Target, a MobA-like NTP transferase domain-containing protein: MKLTLILLAAGDSRRFDGNKLLTPFHGKAMYQYIVEEVAKLPDDLFDKKIVVTQYREIMEDLGKRGYLVVENVQSSLGISHSIHLALEAASPQKAEEAAYCFAVCDQPYLKADTIEDLIEGWKNSKRGIGCLCNMGEFGNPAIFSDMYREELMTLEGDVGGKRVLRRHIDDLYLHEVDDGLELVDIDVRG

Starting design, a 66-residue minibinder: QARILEEIIRILKRILRILKRAQRRRGGRHRSRRAREIIKALRKLVGEIRIALLKIEQEREERRRR

Backbone model:
């Protein structure tokens, strides 16, 4: 199994007014919270780590940490464009099973243990899709087997992978979190 | 039906929290492995009940379109 982490760190200019991901949240830039949690994970959990962003500071930091940096110069096209860029950069491995773990950089309370437990639970479920959940609400990260690559490439605009997930409930592993705070994304200056 | 499933989820999540707290406080590797297996099984059950609730919701939506 080849598992690729994809950090989505690009955005709508309205949503990222004042560069939300670069804004300090309790003394650290917002994007750094998930980066530091991922750094706690076993080195062999992900075969590749990709970040999609338009922000040079994030490109430079994550490049030094071994991420494959994918620049999104058209972030106004919506989240689907970031997904497409990431999947294009993640070379498919026909001889091996592949999957993609999508995460966002505005969830500062998400913990490494939860990410690891999600991946382990999803692998054991033998389902094609995995997703964090709290009280019926889907969250991030979300994991897609490479069998869904082409469907993910059909997404347009500000539509993310949850659209694909909802079409395939029978192939879904839901990982209920203990603490819903882990799924909270921080909205502007919040 | 759906209310009963939601209540079962609440109970299972409470049990999961108790087991996870107990696991953190104990140092025994043998019990830790068995407790982790039980935690995984309960979490899987919660997820399956969530899937059942989602299927019920989808069936309701399909009827409304008619």
């Amino acid at each position: 199994m080849k598992l690729t982490l994809i950090l989505l760190a690009a955005g709508d200019s309205r949503r990222f007014d004042g560069n939300k991901l670069l804004t300090p949240f309790h003394g650290k830039a917002m994007y750094q919270y998930i980066v530091e949690e991922v750094a706690k994970l076993p080195d062999d959990l992900f075969d590749k780590k990709i970040v999609v962003t338009q922000y040079r500071e994030i490109m430079e930091d994550l490049g030094k940490r071994g991420y494959l940096v994918v620049e999104n110069v058209q972030s106004s096209l919506g989240i689907s464009h970031s997904i497409h860029l990431a999947l294009e950069a993640a070379s498919p491995q026909k001889a091996e099973e592949a999957a993609y773990c999508f995460a966002v950089c505005d969830q500062p309370y998400l913990k490494a243990d939860t990410i690891e437990d999600l991946i382990e639970g999803w692998k054991n479920s033998k389902r094609g899709i995995g997703c964090l959940c709290n009280m019926g609400e889907f969250g991030n990260p979300a994991i897609f087997s490479d069998m869904y690559r082409e469907e993910l490439m059909t997404l347009e605009g500000d539509v993310g992978g949850k659209r694909v997930l909802r079409r395939h409930i029978d192939d879904l592993y839901l990982h209920e979190v203990d603490d819903g705070l882990e799924l909270v994304d921080i909205d502007v200056r919040g | 039906q759906a209310r009963i499933l939601e209540e079962i989820i609440r109970i299972l999540k409470r049990i999961l929290r108790i087991l996870k707290r107990a696991q953190r406080r104990r140092g025994g590797r043998h019990r830790s492995r068995r407790a982790r297996e039980i935690i995984k099984a309960l979490r899987k059950l919660v997820g399956e009940i969530r899937i059942a609730l989602l299927k019920i919701e989808q069936e309701r939506e399909e009827r409304r379109r008619r």

The site combines a strand (L172 to E176), neighbouring loops and the edges of helices. Throughout, residues numbered above 100 are the target's and the rest are the binder's. Helix 2 of the binder supplies most contacts: I51 and L54 cover hydrophobic side chains, while K40, E48, R50 and K55 pair with opposite charges. Helix 1 reaches E176 and D178 through K13 and K20. Every structure here is computed, and every statement about binding rests on a prediction for the interface, not a measurement.

## Variant 1

With E48→W + R50→M, predicted binding is much weaker. Both helix 2 residues originally form salt bridges, E48 with R127 and R50 with E176, and neither replacement is charged. The variant has no reliable pose, so the loss of those pairings is only a plausible explanation.

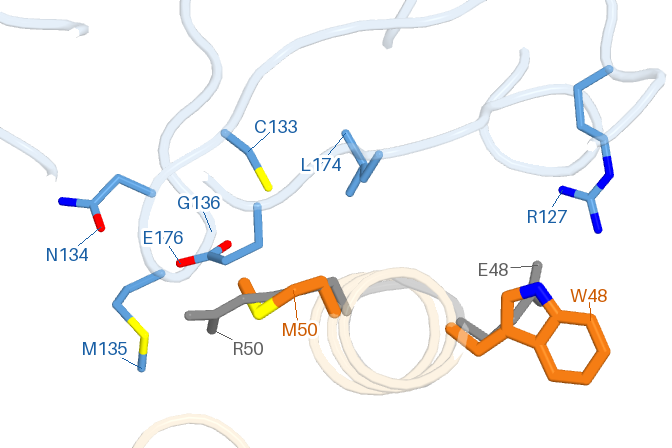
R50→M and E48→W near R127, M135 and E176, with old side chains gray, new ones orange and target residues blue. Only one of the repeated predictions is pictured each time, with dashes for its possible hydrogen bonds; a bond that most other predictions lack is treated as absent in the text.

## Variant 2

R17→N + G47→Y ranks far lower. R17 on helix 1 only grazes D178, and G47 on helix 2 only grazes L174. A tyrosine may not fit where glycine faces the target strand, but no dependable pose emerges to separate that from the loss of arginine.

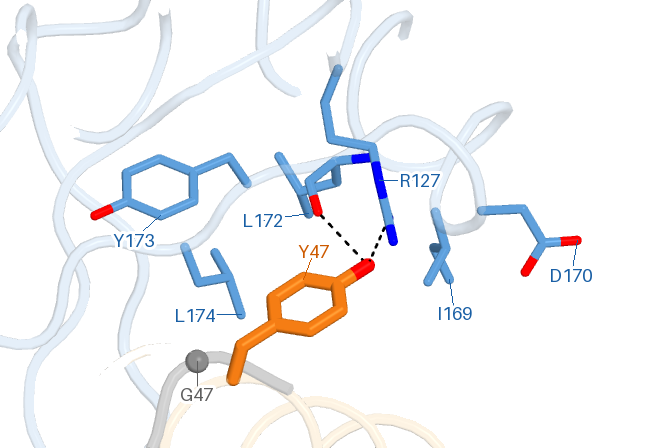
G47→Y beside L172, Y173 and L174.

## Variant 3

R43→L + R50→Q is predicted to be tolerated. Leucine rests against H175, as R43 does. Q50 exchanges the E176 salt bridge for a hydrogen bond, also bonds to the G136 backbone and lies against C133 and M135. Helix 1 gains contact with M135 too. Position 50 apparently can do without a charge here, but with no net gain the starting sequence remains the working design.

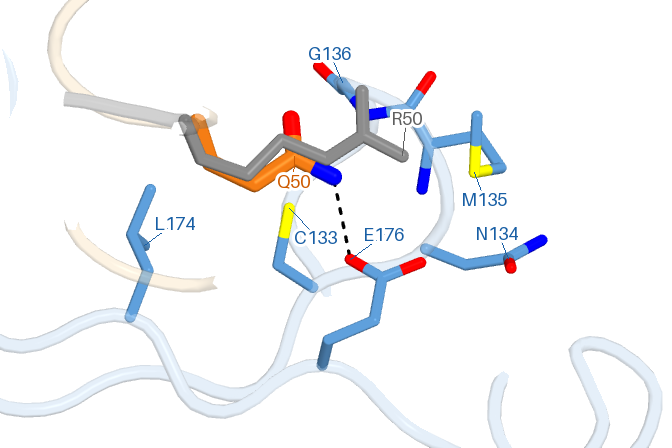
R50→Q among C133, M135, G136 and E176.

## Variant 4

The modelled interface deteriorates sharply with E48→K + R50→L, and no trustworthy pose is found. Lysine would put a positive charge beside R127, while leucine cannot hydrogen bond to E176 as arginine and glutamine can. Either could contribute.

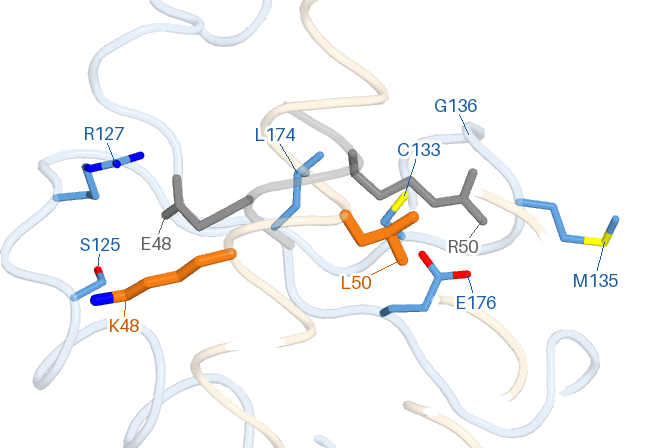
R50→L and E48→K near R127 and E176, laid onto the working design's pose.

## Variant 5

E48→Q + L54→V ranks lower. Glutamine is nearly the shape of glutamate but neutral, and it keeps no stable contact in place of the R127 salt bridge. The shorter V54 leaves F138 and sits against R166 and I169. The whole pose shifts, and K13 loses E176, suggesting that one or both original residues help hold the helices in register.

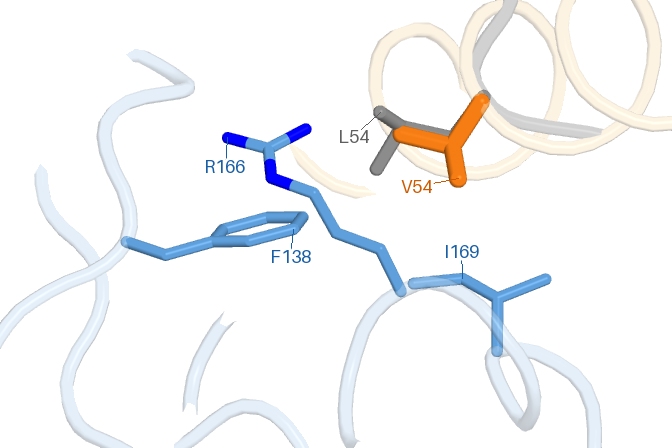
L54→V near F138, R166 and I169, with the old binder laid onto the new pose.

## Variant 6

For K20→E + Q58→N, predicted binding is far weaker. K20 pairs with D178, which glutamate would tend to repel. Q58, further along helix 2, bonds to the R166 backbone and touches I169, and asparagine may be too short for that. Without a convincing pose, both remain guesses.

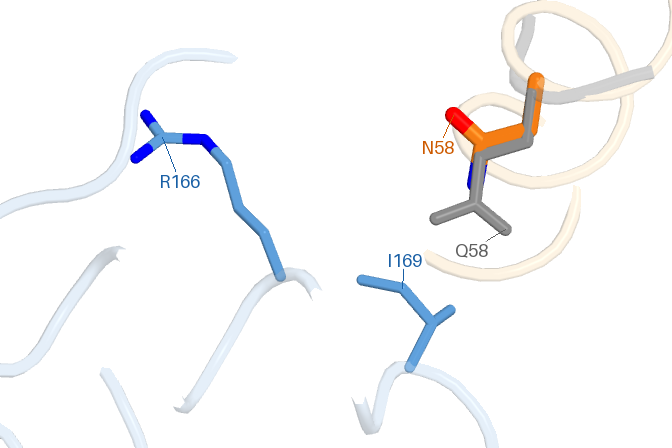
Q58→N near R166 and I169, laid onto the working design's pose.

## Variant 7

K40→H + R50→H leaves the ranking essentially unchanged. H40 gives up the E120 salt bridge and merely brushes N124. H50 nestles among C133, M135, G136 and L174, hydrogen bonding to E176 and the G136 backbone. A ring evidently fits at 50, and its contacts may offset the loss at 40. Neither mutation is kept.

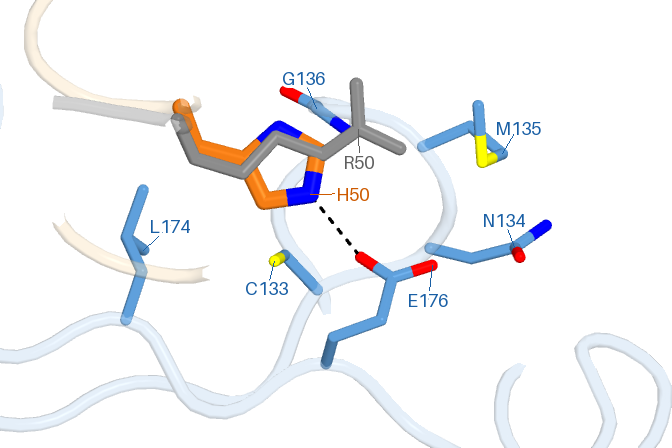
R50→H among C133, M135, G136, L174 and E176.

## Variant 8

R17→Y + R50→K is predicted to be severely damaging. Lysine retains the charge facing E176, though it lacks arginine's flat, multi-donor head, and tyrosine removes a positive charge near D178. No credible pose results, and the original contacts do not readily explain so large a drop.

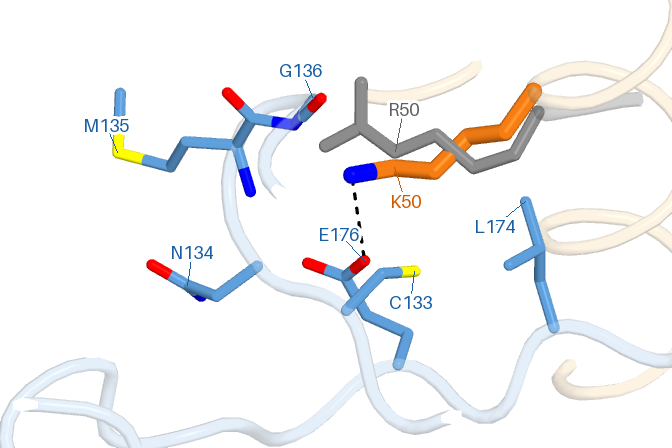
R50→K near M135, G136 and E176.

## Variant 9

With K40→R + E48→D, predicted binding is stronger. Both mutations conserve charge. D48 holds the R127 salt bridge on a shorter side chain, while R40 lies against G121 and N124 instead of pairing with E120. Nearby, K44 settles onto S125 and Y173, despite approaching the like charge of R127. This part of helix 2 may be seated more snugly, though neither mutation can be credited alone. The variant becomes the working design.

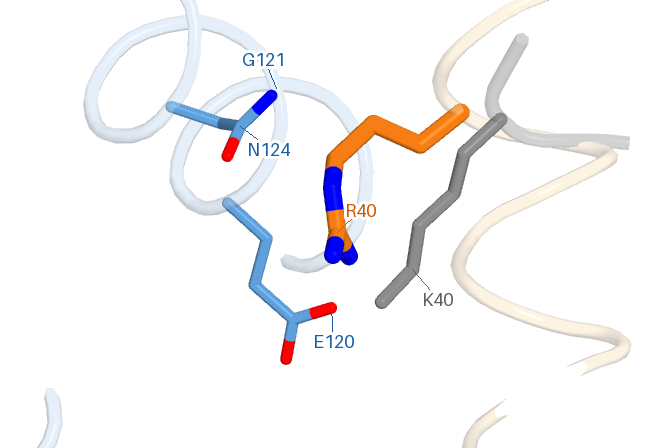
K40→R beside E120, G121 and N124.

## Variant 10

D48→K + R50→D ranks far below the working design. Both salt bridges become potential repulsions: lysine faces R127 and aspartate faces E176. No pose is predicted with confidence, as might be expected from reversing both charges.

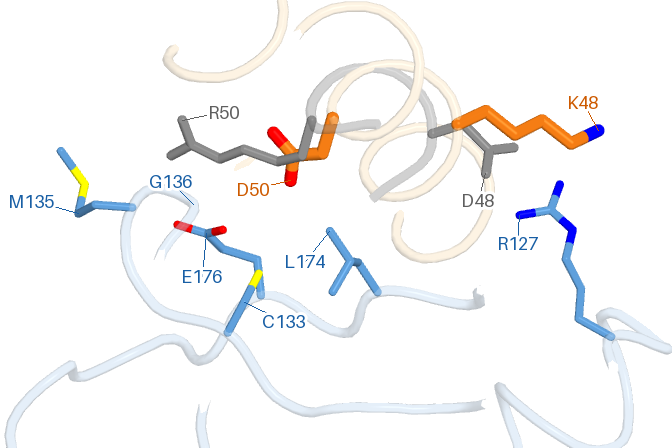
R50→D and D48→K near E176 and R127, laid onto the working design's pose.

## Variant 11

The modelled interface deteriorates with R50→A + L54→I. Alanine only skims C133 and L174, giving up arginine's salt bridge to E176 and its packing on M135 and G136. I54 keeps F138 and adds G136, while R40 and K44 lose some of their packing. The truncation at 50 looks the likelier cause, although the branched isoleucine may share the blame.

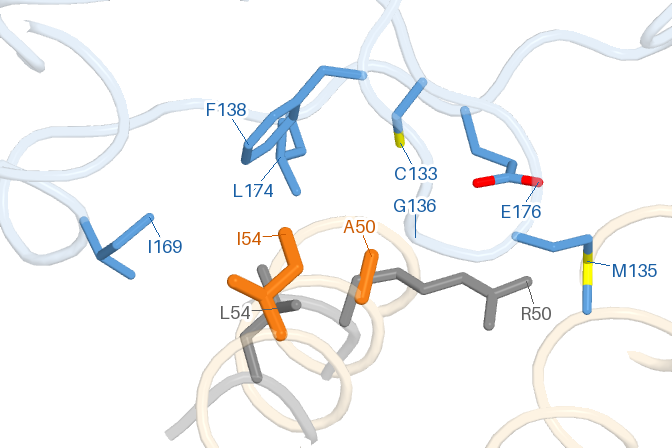
L54→I and R50→A near M135, G136, F138 and E176.

## Variant 12

R43→S + K55→M is predicted to be damaging. In the working design, R43 hydrogen bonds to H175 and the E176 backbone and pairs with D178, whereas serine scarcely reaches the strand. M55 loses lysine's D170 salt bridge and most of its contact with I169. R17 takes over D178 from K20, apparently without making up for these losses.

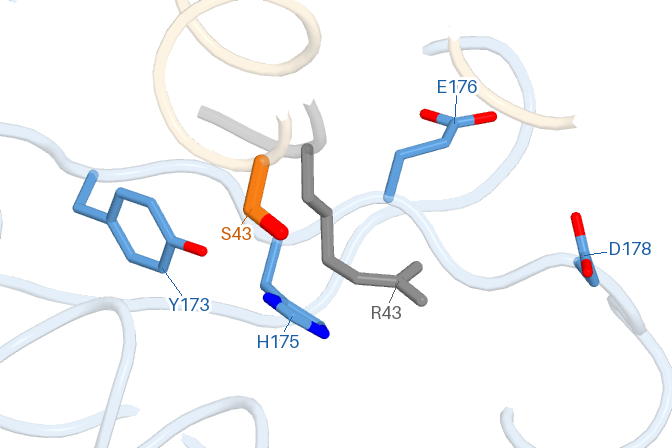
R43→S near Y173, H175, E176 and D178.

## Variant 13

Predicted binding is much weaker with K44→N + D48→Y. N44 loses S125 and retains only a glancing contact with Y173. Y48 hardly meets R127, so the aromatic ring offers little in exchange for the salt bridge. Removing K44's positive charge from beside R127 is not enough to compensate.

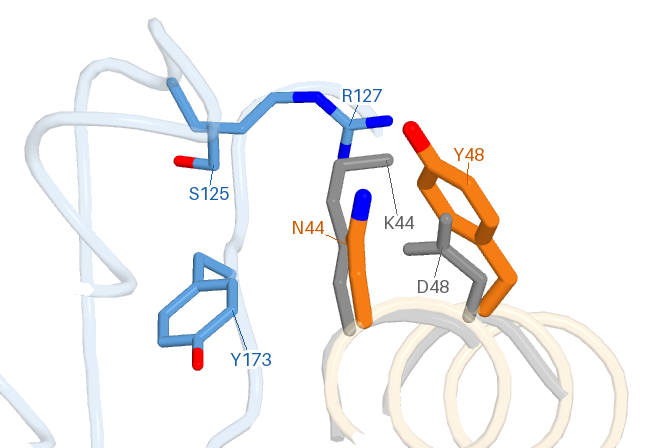
K44→N and D48→Y near S125, R127 and Y173.

## Variant 14

R43→N + D48→H ranks far lower, with no well-defined pose. Asparagine is probably too short to cover H175 as arginine and leucine do. Histidine, meanwhile, offers R127 no negative charge, a feature shared by every losing substitution at 48 so far.

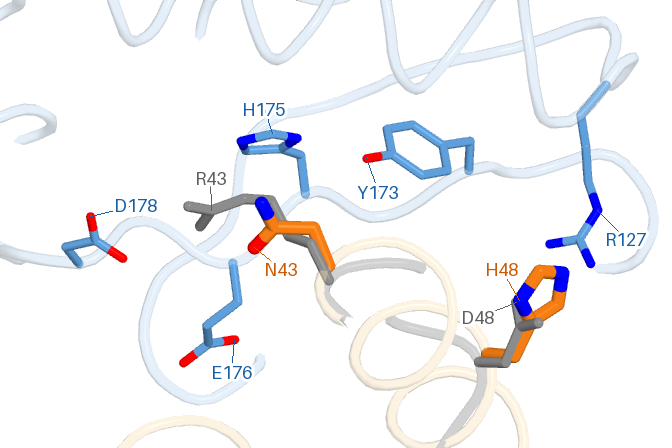
R43→N and D48→H near H175, D178 and R127, laid onto the working design's pose.

## Variant 15

The modelled interface improves with G47→S + R50→W. Where glycine hardly touches L174, serine fits against Y173 and L174 and hydrogen bonds to the L174 backbone. W50 spreads over M135, G136 and L174, and its ring NH can supply the hydrogen bond seen to E176. On helix 1, R10 gains M135 and K13 bonds to the V177 backbone, while R40 and K44 give up some contacts.

Both new residues combine packing with a polar bond, which plausibly explains the gain, though their shares are unknown. Both are carried into the working design.

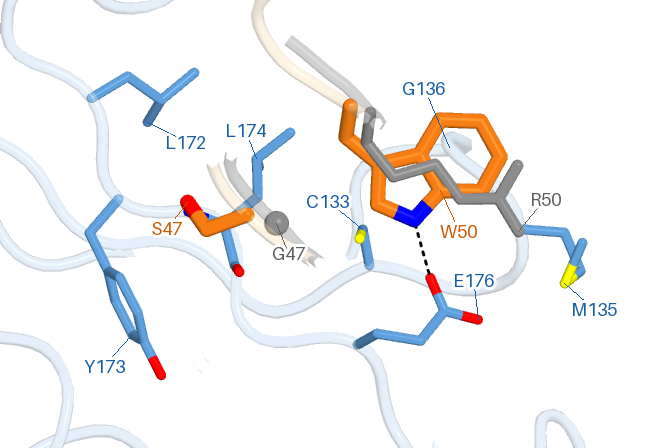
R50→W and G47→S among M135, G136, Y173, L174 and E176.

## Variant 16

E6→K + K44→L ranks about level with the working design. E6 on helix 1 only brushes M135, and K6 has no lasting contact. L44 packs against S125 and Y173, which K44 no longer engages. However, R43 and Q58 lose their hydrogen bonds to H175 and R166, and R17 replaces K20 as the partner of D178. Gains and losses seem to cancel, and the mutations are not adopted.

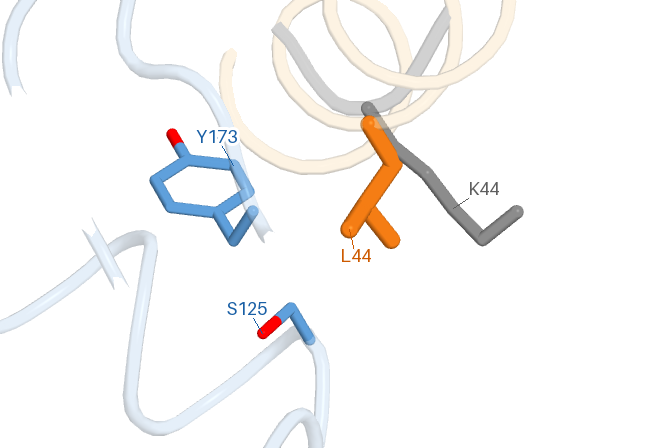
K44→L beside S125 and Y173.

## Variant 17

K20→Y + I51→K is predicted to be highly damaging. Tyrosine cannot form K20's salt bridge with D178, and lysine puts a charge where I51 covers the hydrophobic L172 and L174. Burying that charge could be costly, but the pose is too uncertain to confirm it.

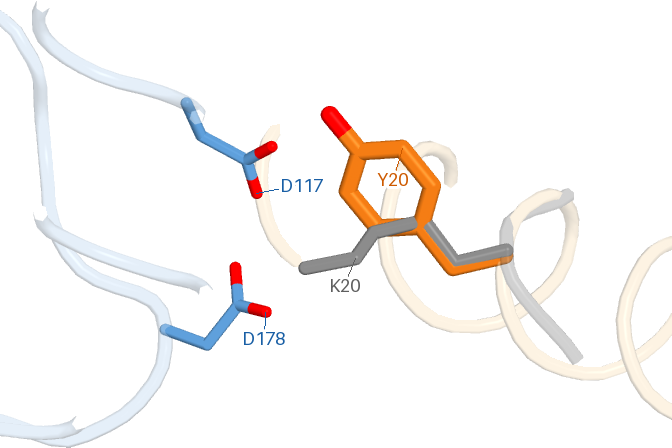
K20→Y near D117 and D178, laid onto the working design's pose.

## The final design

Variant 15 is the best overall, carrying K40→R + G47→S + E48→D + R50→W. It ranks far above the starting design, and its interface is confidently predicted.

Final sequence: QARILEEIIRILKRILRILKRAQRRRGGRHRSRRAREIIRALRKLVSDIWIALLKIEQEREERRRR

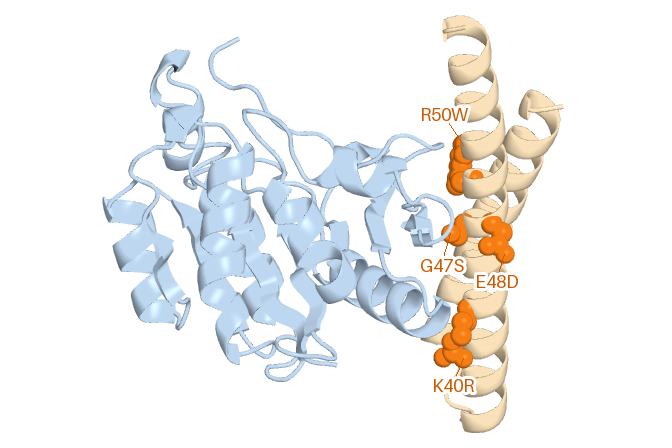
The whole final complex, with the target pale blue, the binder pale orange and side chains that differ from the start as orange spheres.

## What this target wants

The predictions favor a helix laid along L172 to E176, with close packing in the middle and complementary charges around it. Because mutations come in pairs, preferences at single positions are inferences.

The clearest is an acid at binder position 48, facing R127: aspartate or glutamate serves, and every variant without one ranks lower. Position 50 suits a side chain that packs against M135 and bonds to E176. Tryptophan appears in the best design, and arginine, glutamine and histidine are also accommodated. Position 47 suits a small residue, with serine able to reach the L174 backbone. I51 and L54 provide hydrophobic cover for L172, L174, F138 and I169.

Around that core, the final model favors basic residues opposite the target's acids: K13 with E176, K20 with D178, R40 with E120 and K55 with D170. Position 43 seems to need enough length to lie on H175, and Q58 reaches the R166 backbone. Positions 6 and 44 appear more forgiving.

The predictions argue against removing the acid at 48, bulk at 47, charge at 51, short side chains at 43, and residues at 50 that cannot bond to E176. They also counsel care with R17 and K20 near D178, since every variant that replaces either ranks far lower.